# Shaping an antibody against a GreA/GreB C-terminal domain

A glutamate on a short helix of the target reaches between the antibody's two chains, meeting a histidine from one and an arginine from the other. The target is a Spirochaetales protein containing a transcription elongation factor GreA/GreB C-terminal domain, and the binder is an Fv.

Target: MVANLHLRDYVRLNMEYNIRTFNSHDIKRIRGFLDLATDSKKGERYKSLVRLKNDLAYADIVLPEEMPGNVVTMNSRIRIDNASSKGTEEITLVFPQEADYNQGKVSLLAPLGAALLGCRQGDTVTYIAPGGEVMVKIMEILYQPEANGDFTA

Starting design: VH: EVQLVESGGGLVQPGGSLRLSCAASGFTPDDPSAHWVRQAPGKGLEWVGWIRYGNGASNYADSVKGRFTISADTSKNTAYLQMNSLRAEDTAVYYCARLKVLSRSSLEPSSGFAYWGQGTLVTVSS VL: DIQMTQSPSSLSASVGDRVTITCRASQDIWILLAWYQQKPGKAPKLLIYSASRLQSGVPSRFSGSGSGTDFTLTISSLQPEDFATYYCQQREDTPLTFGQGTKVEIK

Predicted starting complex, target first:
């Protein structure tokens, strides 16, 4: 246990570390989804979900009321620069039951969604798509529920 | 580098009013909120309430709800605690407190009150 | 509201002793718990966050453990400067309630 934590700290010192920020309301709802979705799952397509699950224990966890306005939270609408789509696009990060490709509603359980949650405006993240690893830059948070006083979304 | 300084404490009669200030310096624009925590003499810590600077959203402990109002002046990085209808049981040292908001280069995440002021004493007595 | 119950209310120990303080939440708070140290006349100081993560500048003799409803703060070898009152606080939901405190006295 201690040796694993120590090694992880050394990796952070040698690379810029994107520490995620989550609010407790989102954490409460997503923990079950992440456990089930990653149980016994292997392979590159689940890498973003496994990374998200592992990051929960080391993240900065705050109340919805304490959430900085420049962080991607559940139900945030954001503009991203996605290398696979040649340009910028707007998406809303949603729970799985609300996913809708045609409306730009990306599921938390999708590789892109799992890579974005808890990251800050200006961050570059990567995820695994069928065609390989894709880089995405978070250009702007267009709407964050918490910054607009919605602490239950 | 972050500093929180409370002021405005003093002696006040029951039923009176008092306004406390918490001046913050050294925090980033990403730091959206301030909390008030109080401690009666010889007693434990009690969370009083909080405010989010940008939109003014706030919430309060039941013991002070309806009597206390938290506000903020974001241009001055200052939060205020307006205390009305004061009672003897409101006698306490009042602290303001804040989280340490992480930057991308920080190695030390924090999900607790990393920053506290020195406290200001409010005494409610005849 | 989430109630936090600390045990013991006070204890006496000698320098070098292992000290254990417990905190119980009235409902599941996962790991959303912080520990603070407070010395007389001073503001509280954050020791532990997220149940087990040590705050920067806090000596390694302090450690935290637990999840769900039961949490423990341990001082592995008590030092004279550890005379203080210790508080747990849940951060699951407002009001952000504290335990009643545990006063640690050095013999």
């Amino acid at each position: 246990m201690v040796a694993n934590l120590h090694l992880r700290d050394y990796v952070r010192l040698n690379m810029e570390y994107n520490i995620r920020t989550f609010n407790s309301h989102d954490i409460k709802r997503i923990r079950g989804f992440l456990d089930l979705a990653t149980d016994s799952k292997k392979g590159e397509r689940y890498k973003s979900l496994v990374r998200l699950k592992n990051d929960l224990a080391y993240a900065d966890i705050v109340l919805p009321e304490e959430m900085p306005g420049n962080v991607v939270t559940m139900n945030s609408r954001i503009r991203i620069d996605n290398a696979s789509s040649k340009g910028t696009e707007e998406i809303t990060l949603v729970f799985p039951q609300e996913a809708d490709y045609n409306q730009g509603k990306v599921s938390l359980l999708a590789p892109l969604g799992a890579a974005l949650l808890g990251c800050r405006q200006g961050d570059t993240v990567t995820y695994i798509a069928p065609g390989g690893e894709v880089m995405v830059k978070i250009m702007e948070i267009l709407y964050q529920p918490e910054a607009n006083g919605d602490f239950t979304a | 580098e972050v500093q929180l300084v409370e002021s405005g404490g003093g002696l006040v009669q029951p039923g009176g009013s008092l306004r406390l200030s918490c001046a913050a310096s050294g925090f980033t624009p990403d730091d959206p909120s301030a909390h008030w925590v109080r401690q009666a003499p010889g007693k434990g810590l009690e969370w009083v309430g909080w405010i989010r600077y940008g939109n003014g959203a706030s919430n309060y402990a039941d013991s002070v709800k309806g009597r206390f109002t938290i506000s903020a002046d974001t241009s001055k990085n200052t939060a205020y605690l307006q205390m009305n209808s004061l009672r003897a049981e409101d006698t306490a040292v009042y602290y303001c407190a804040r989280l340490k908001v992480l930057s991308r280069s920080s190695l030390e995440p924090s999900s607790g009150f990393a920053y506290w002021g020195q406290g200001t004493l409010v005494t409610v007595s005849s | 509201d989430i109630q936090m119950t600390q045990s013991p209310s006070s204890l006496s120990a000698s320098v070098g002793d292992r000290v254990t303080i417990t905190c119980r939440a009235s409902q599941d708070i996962w790991i959303l718990l912080a520990w603070y140290q407070q010395k007389p006349g001073k503001a509280p100081k954050l020791l532990i966050y997220s149940a087990s993560r040590l705050q920067s500048g806090v000596p390694s003799r302090f450690s935290g453990s637990g999840s769900g409803t039961d949490f423990t703060l341990t001082i592995s070898s008590l030092q004279p400067e550890d005379f203080a009152t210790y508080y747990c606080q849940q951060r699951e939901d407002t009001p952000l309630t504290f335990g009643q405190g545990t006063k640690v006295e050095i013999k």

Nothing here is measured: every structure and every effect on binding is a model's prediction.

Binder residues are marked HC (heavy chain) or LC (light chain) and numbered sequentially along each chain; unmarked residues are the target's. The glutamate is E66, initially held by HC H35 and LC R91. Nearby, HC W50 rests against E65 and F151, while LC W30 lies against I27, R31, L56 and I61. Each mutant is built on the working design, the best so far, and compared with it.

## The E65 backbone and the light-chain rim

For HC R to V at position 52, HC S to K at 111 and LC D to L at 93, the model expects binding to fall sharply. In the starting design, HC R52 hydrogen-bonds to the backbone of E65 and M67, which valine's side chain cannot do, and HC S111 bonds to D60 and the I61 backbone. LC D93 only grazes L63. The mutant cannot be placed reliably, so the cause stays open.

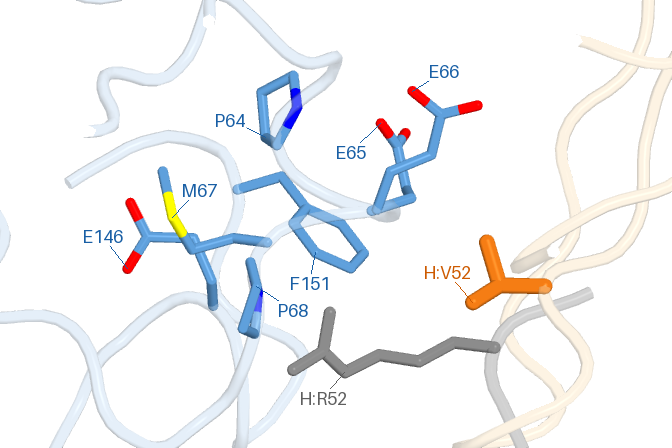
HC R to V at position 52 near target E65, M67 and F151, with the old side chain gray, the new one orange and target residues blue. Throughout, dashed lines are the polar contacts of just the one model drawn; the text counts only contacts that most of the models share.

Consider HC D to N at position 31 with LC E to D at 92, which the model expects to improve binding. HC 31 has no lasting contact either way. The shorter acid at LC 92 keeps its salt bridge to K28, while HC R104 loses its bridge to D123. These contacts do not explain the gain. Both replacements enter the working design.

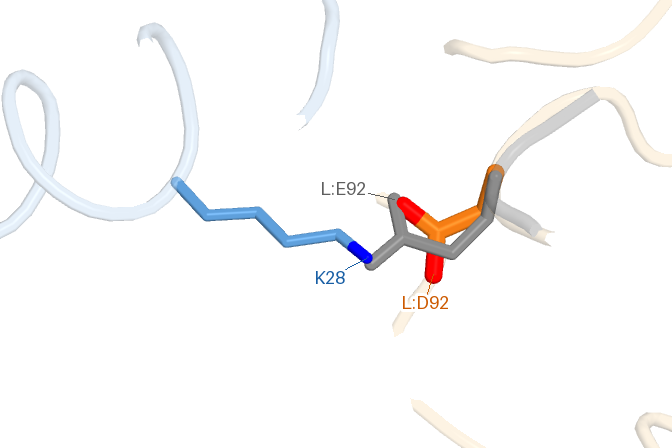
LC E to D at position 92 beside target K28.

Next come HC R to I at position 52, HC L to H at 99 and LC L to H at 32. Predicted verdict: a large loss. Isoleucine cannot supply the arginine's hydrogen bonds, and polar histidines replace leucines that lie against V62 and E66 (HC 99) and I61 (LC 32). Any of these could matter, and no dependable pose emerges.

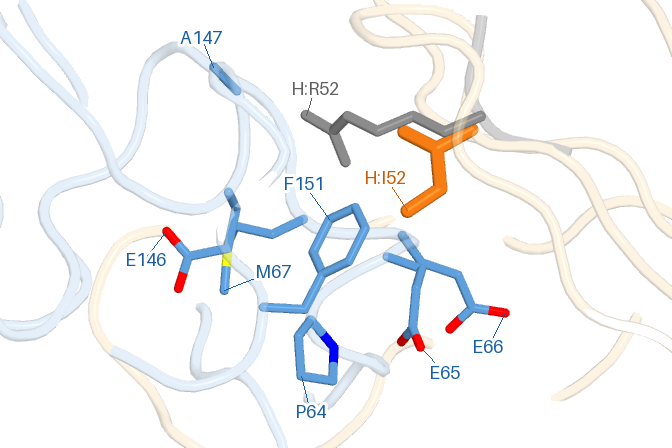
HC R to I at position 52, laid onto the earlier design's pose near target E65, M67 and F151.

With HC S to T at position 103, the mutant roughly matches the working design in predicted binding. Neither side chain touches the target consistently, so the extra methyl group seems to matter little. The HC R104 bridge to D123 returns without evident benefit, and serine stays.

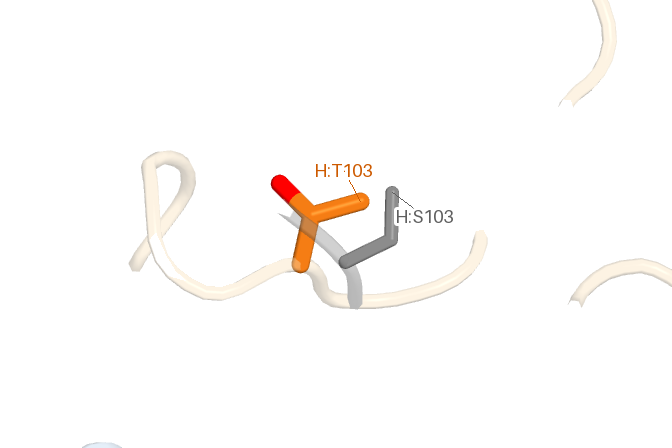
HC S to T at position 103, with no target residue close enough to draw.

The model says HC S to P at position 111, LC R to Y at 53 and LC L to V at 96 greatly weaken the interface. Proline touches I61 but gives up the serine's hydrogen bonds. LC R53 bonds to the backbone from A57 to A59, whereas tyrosine keeps only the A57 bond. Valine still reaches L63. The lost polar contacts are a plausible cause, though none is isolated.

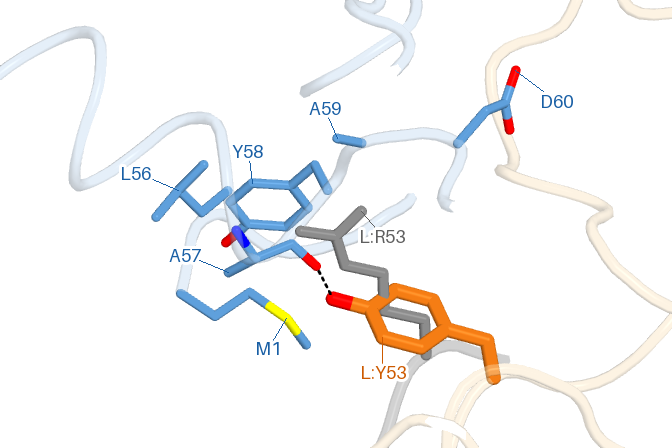
LC R to Y at position 53 beside target A57, Y58 and A59.

## Around V62, L63 and E66

Predicted binding after HC L to F at position 99: much reduced. Leucine fits against V62 and E66, while the phenylalanine mutant finds no reliable placement. A rigid ring may be too bulky here, which could also apply to the earlier histidine.

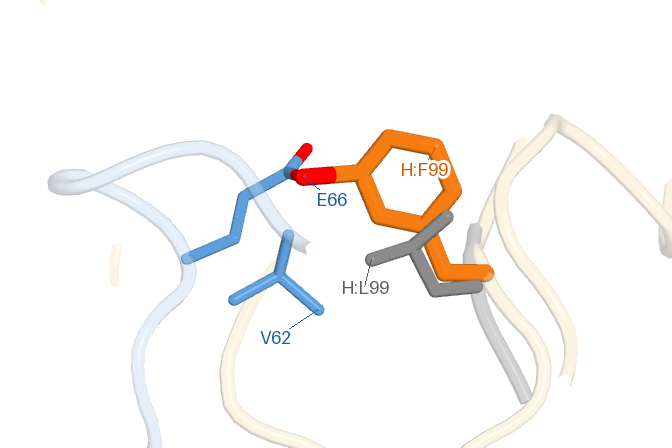
HC L to F at position 99 beside target V62 and E66.

For LC L to F at position 96, the model expects binding to drop steeply. Leucine rests against L63, and with phenylalanine the complex is no longer modelled with confidence. Both side chains are hydrophobic, so size or shape is the likelier problem.

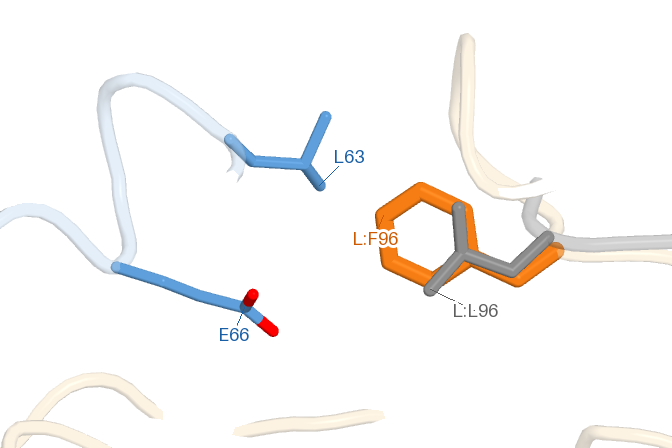
LC L to F at position 96 beside target L63 and E66.

Consider HC P to E at position 32, H to N at 35 and S to L at 106, which together worsen predicted binding considerably. The new glutamate keeps the proline's contact with P68 but loses E66, and it brings negative charge to an acidic patch. Asparagine drops the histidine's hydrogen bond to E66. Leucine merely brushes I19 from a previously idle position.

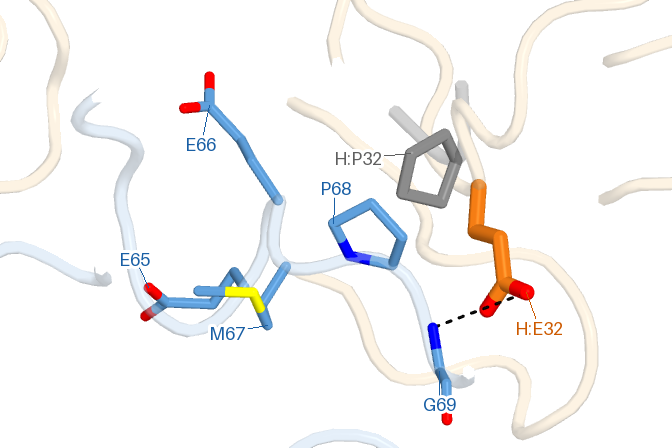
HC P to E at position 32 near target E65, E66 and P68.

Now take HC H to N at position 35 alone. Predicted verdict: a loss. The E66 hydrogen bond disappears again, probably because asparagine is too short, and HC S33 also loses touch with E66. The drop is smaller than in the previous mutant, suggesting that at least one of the other replacements there adds harm.

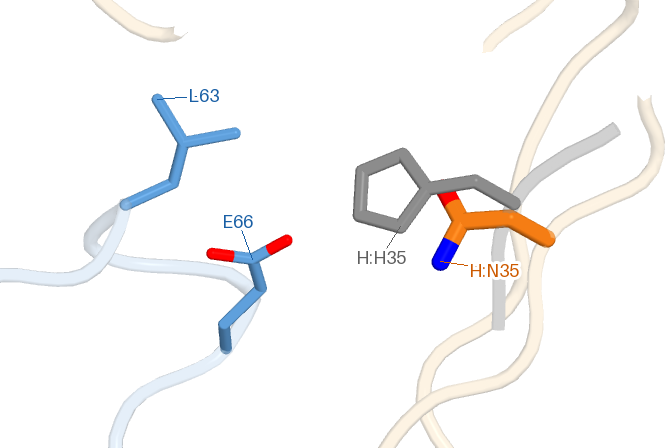
HC H to N at position 35 near target L63 and E66.

## CDR-H3 and its neighbours along the D60 edge

The set HC L to R at position 102, L to P at 107 and S to G at 111 stands about level with the working design in predicted binding. Arginine keeps the leucine's contact with I19 and adds a salt bridge to D60 and a bond to the Y58 backbone. Glycine gives up the serine's bonds to D60 and I61, and HC 107 stays out of steady contact. Gains and losses may cancel. The set is not kept.

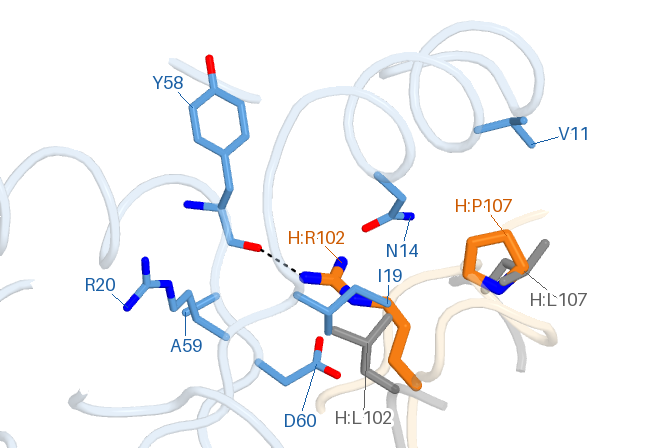
HC L to R at position 102 and L to P at 107, near target I19, Y58 and D60.

The model says HC R to Y at position 52, R to P at 104 and S to N at 106 severely weaken the interface. No trustworthy pose is found. HC 104 and 106 have no steady contacts in the working design, so suspicion falls on the arginine lost from the E65 and M67 backbone, although proline could also distort CDR-H3.

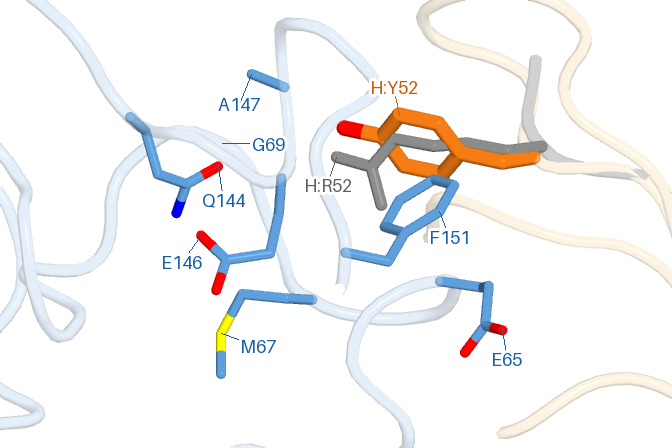
HC R to Y at position 52, laid onto the earlier design's pose near target E65, M67 and F151.

Binding after HC P to G at position 109: improved, as a tentative prediction. Proline simply leans on D60, whereas glycine hydrogen-bonds to it through the backbone. Removing the ring frees an amide NH and loosens the loop, and either could help it settle against the acid. Glycine joins the working design.

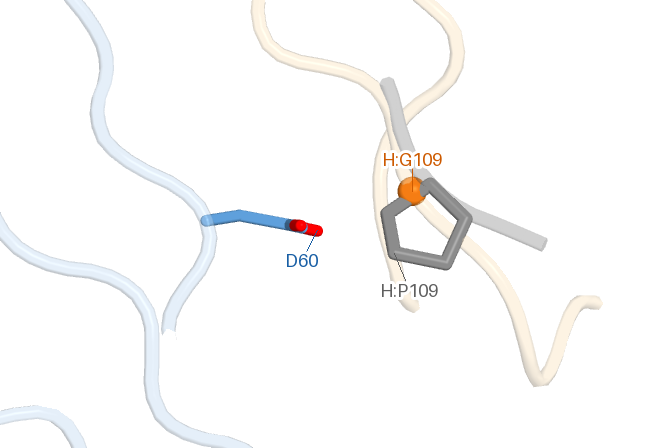
HC P to G at position 109 beside target D60.

For HC S to T at position 103 with S to N at 106, the model expects binding to hold. Neither serine has a steady partner; threonine just grazes R120 and asparagine finds none. Small polar side chains seem interchangeable here, and the working design is unchanged.

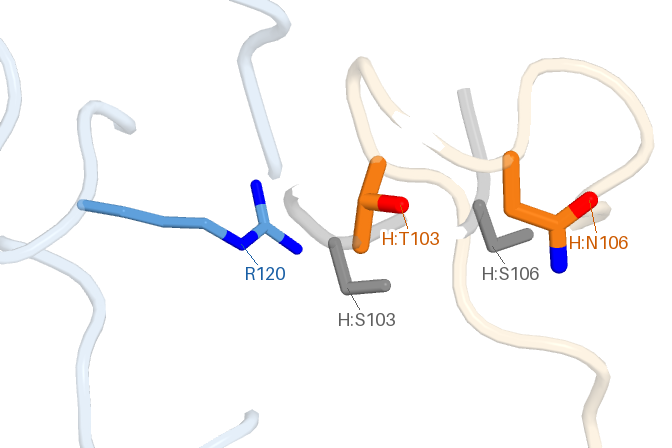
HC S to T at position 103 and S to N at 106, near target R120.

## From P68 across the heavy-chain loops

Consider HC P to S at position 32, which is expected to worsen binding. Serine trades the proline's packing against P68 for a hydrogen bond to the E66 backbone, and HC G109 loses its bond to D60. As with the earlier glutamate, a polar side chain seems a poor substitute for the ring's fit and stiffness.

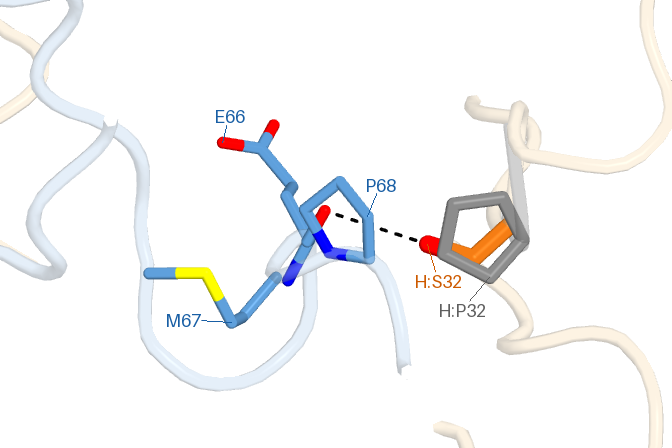
HC P to S at position 32 beside target E66, M67 and P68.

Next is HC R to K at position 52. Predicted verdict: a large loss. Lysine retains the charge and the bonds to the E65 and M67 backbone, and it lies against E65 and F151. Elsewhere, LC R53 loses its bond to A59. The contacts hardly explain so steep a fall. Arginine's broad, flat guanidinium may hold this backbone more firmly, an inference consistent with the valine, isoleucine and tyrosine mutants.

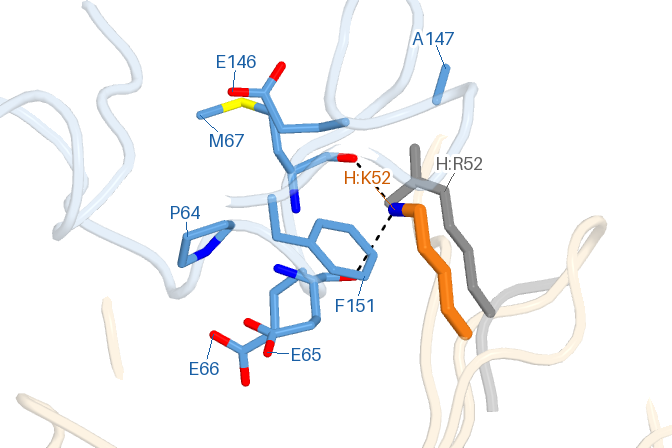
HC R to K at position 52 near target E65, M67 and F151.

With HC D to G at position 30, HC L to H at 107 and LC R to Y at 91, the mutant falls far below the working design in predicted binding. The old residues provide a hydrogen bond to N70, a light touch on M15 and I19, and a salt bridge to E66, respectively. Removing E66's charge partner is a likely cause, but the pose is too uncertain to confirm it.

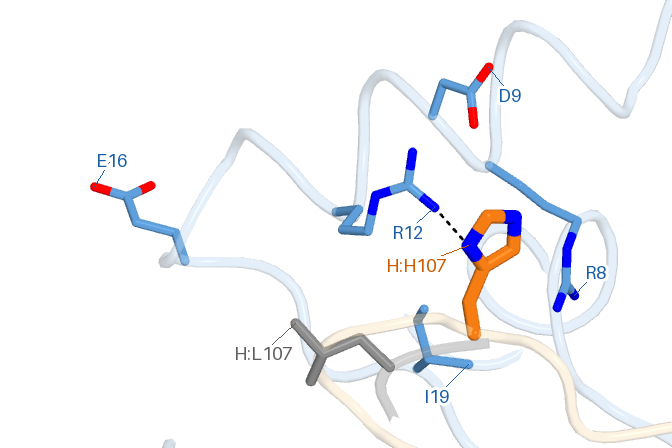
HC L to H at position 107 near target R8, R12, E16 and I19.

The model says HC K to Q at position 100, S to T at 103 and S to N at 106 strengthen the interface. HC 100 and 106 make no steady contact before or after, and threonine only skims I19 and R120. Their neighbours change partners: HC V101 and L102 engage D60 and HC R104 bonds to the V11 backbone, while HC G109 and S111 lose bonds to D60 and I61, respectively. The replacements at 103 and 106 were neutral on this same working design, which points to glutamine, perhaps acting through loop shape and possibly needing the other two. All three are kept.

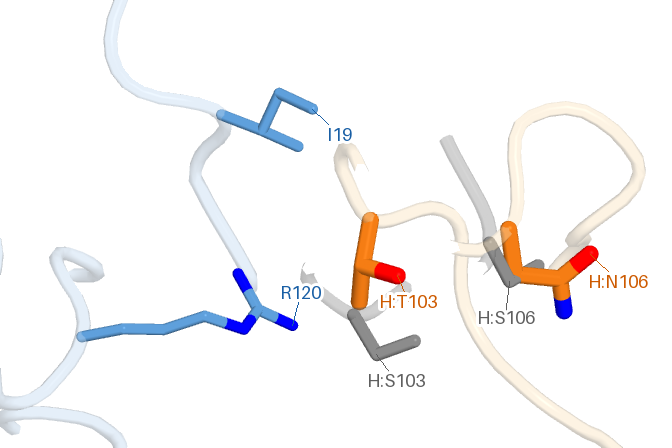
HC S to T at position 103 and S to N at 106, near target I19 and R120.

## The whole interface

This mutant is the best overall, with a confidently modelled interface and far better predicted binding than the start. It carries HC N31, Q100, T103, N106 and G109, and LC D92.

Final design: VH: EVQLVESGGGLVQPGGSLRLSCAASGFTPDNPSAHWVRQAPGKGLEWVGWIRYGNGASNYADSVKGRFTISADTSKNTAYLQMNSLRAEDTAVYYCARLQVLTRSNLEGSSGFAYWGQGTLVTVSS VL: DIQMTQSPSSLSASVGDRVTITCRASQDIWILLAWYQQKPGKAPKLLIYSASRLQSGVPSRFSGSGSGTDFTLTISSLQPEDFATYYCQQRDDTPLTFGQGTKVEIK

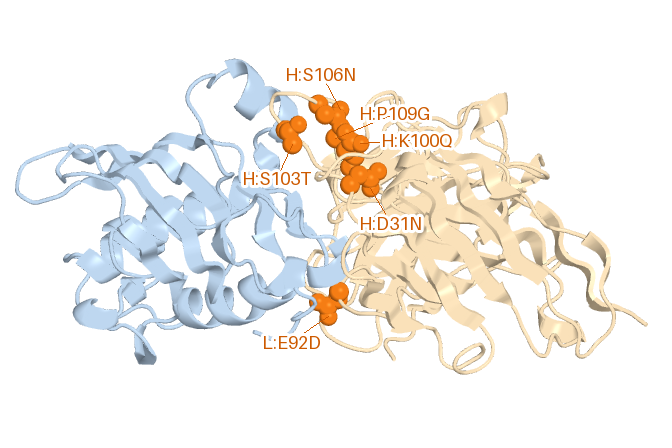
The final complex, with the target pale blue, the binder pale orange and side chains that differ from the start as orange spheres.

The predictions favor preserving the contacts around E66: histidine at HC 35 for its hydrogen bond, proline at HC 32 against P68, and specifically arginine at HC 52 for the neighbouring backbone. Leucines suit HC 99 and LC 96, against V62 and L63. Arginines at LC 91 and LC 53, facing E66 and the backbone near A57, look worth keeping, though neither is tested alone. An acid at LC 92 pairs with K28, and HC W50 and LC W30 supply aromatic packing that no mutant probes.

The room for predicted improvement lies mainly in CDR-H3, with glycine at HC 109 and neutral glutamine at HC 100 in a loop that finally spans D60, R8 and V11. The predictions argue against phenylalanine at the two leucine sites, a shorter side chain at HC 35, polar substitutes at HC 32, and even lysine at HC 52.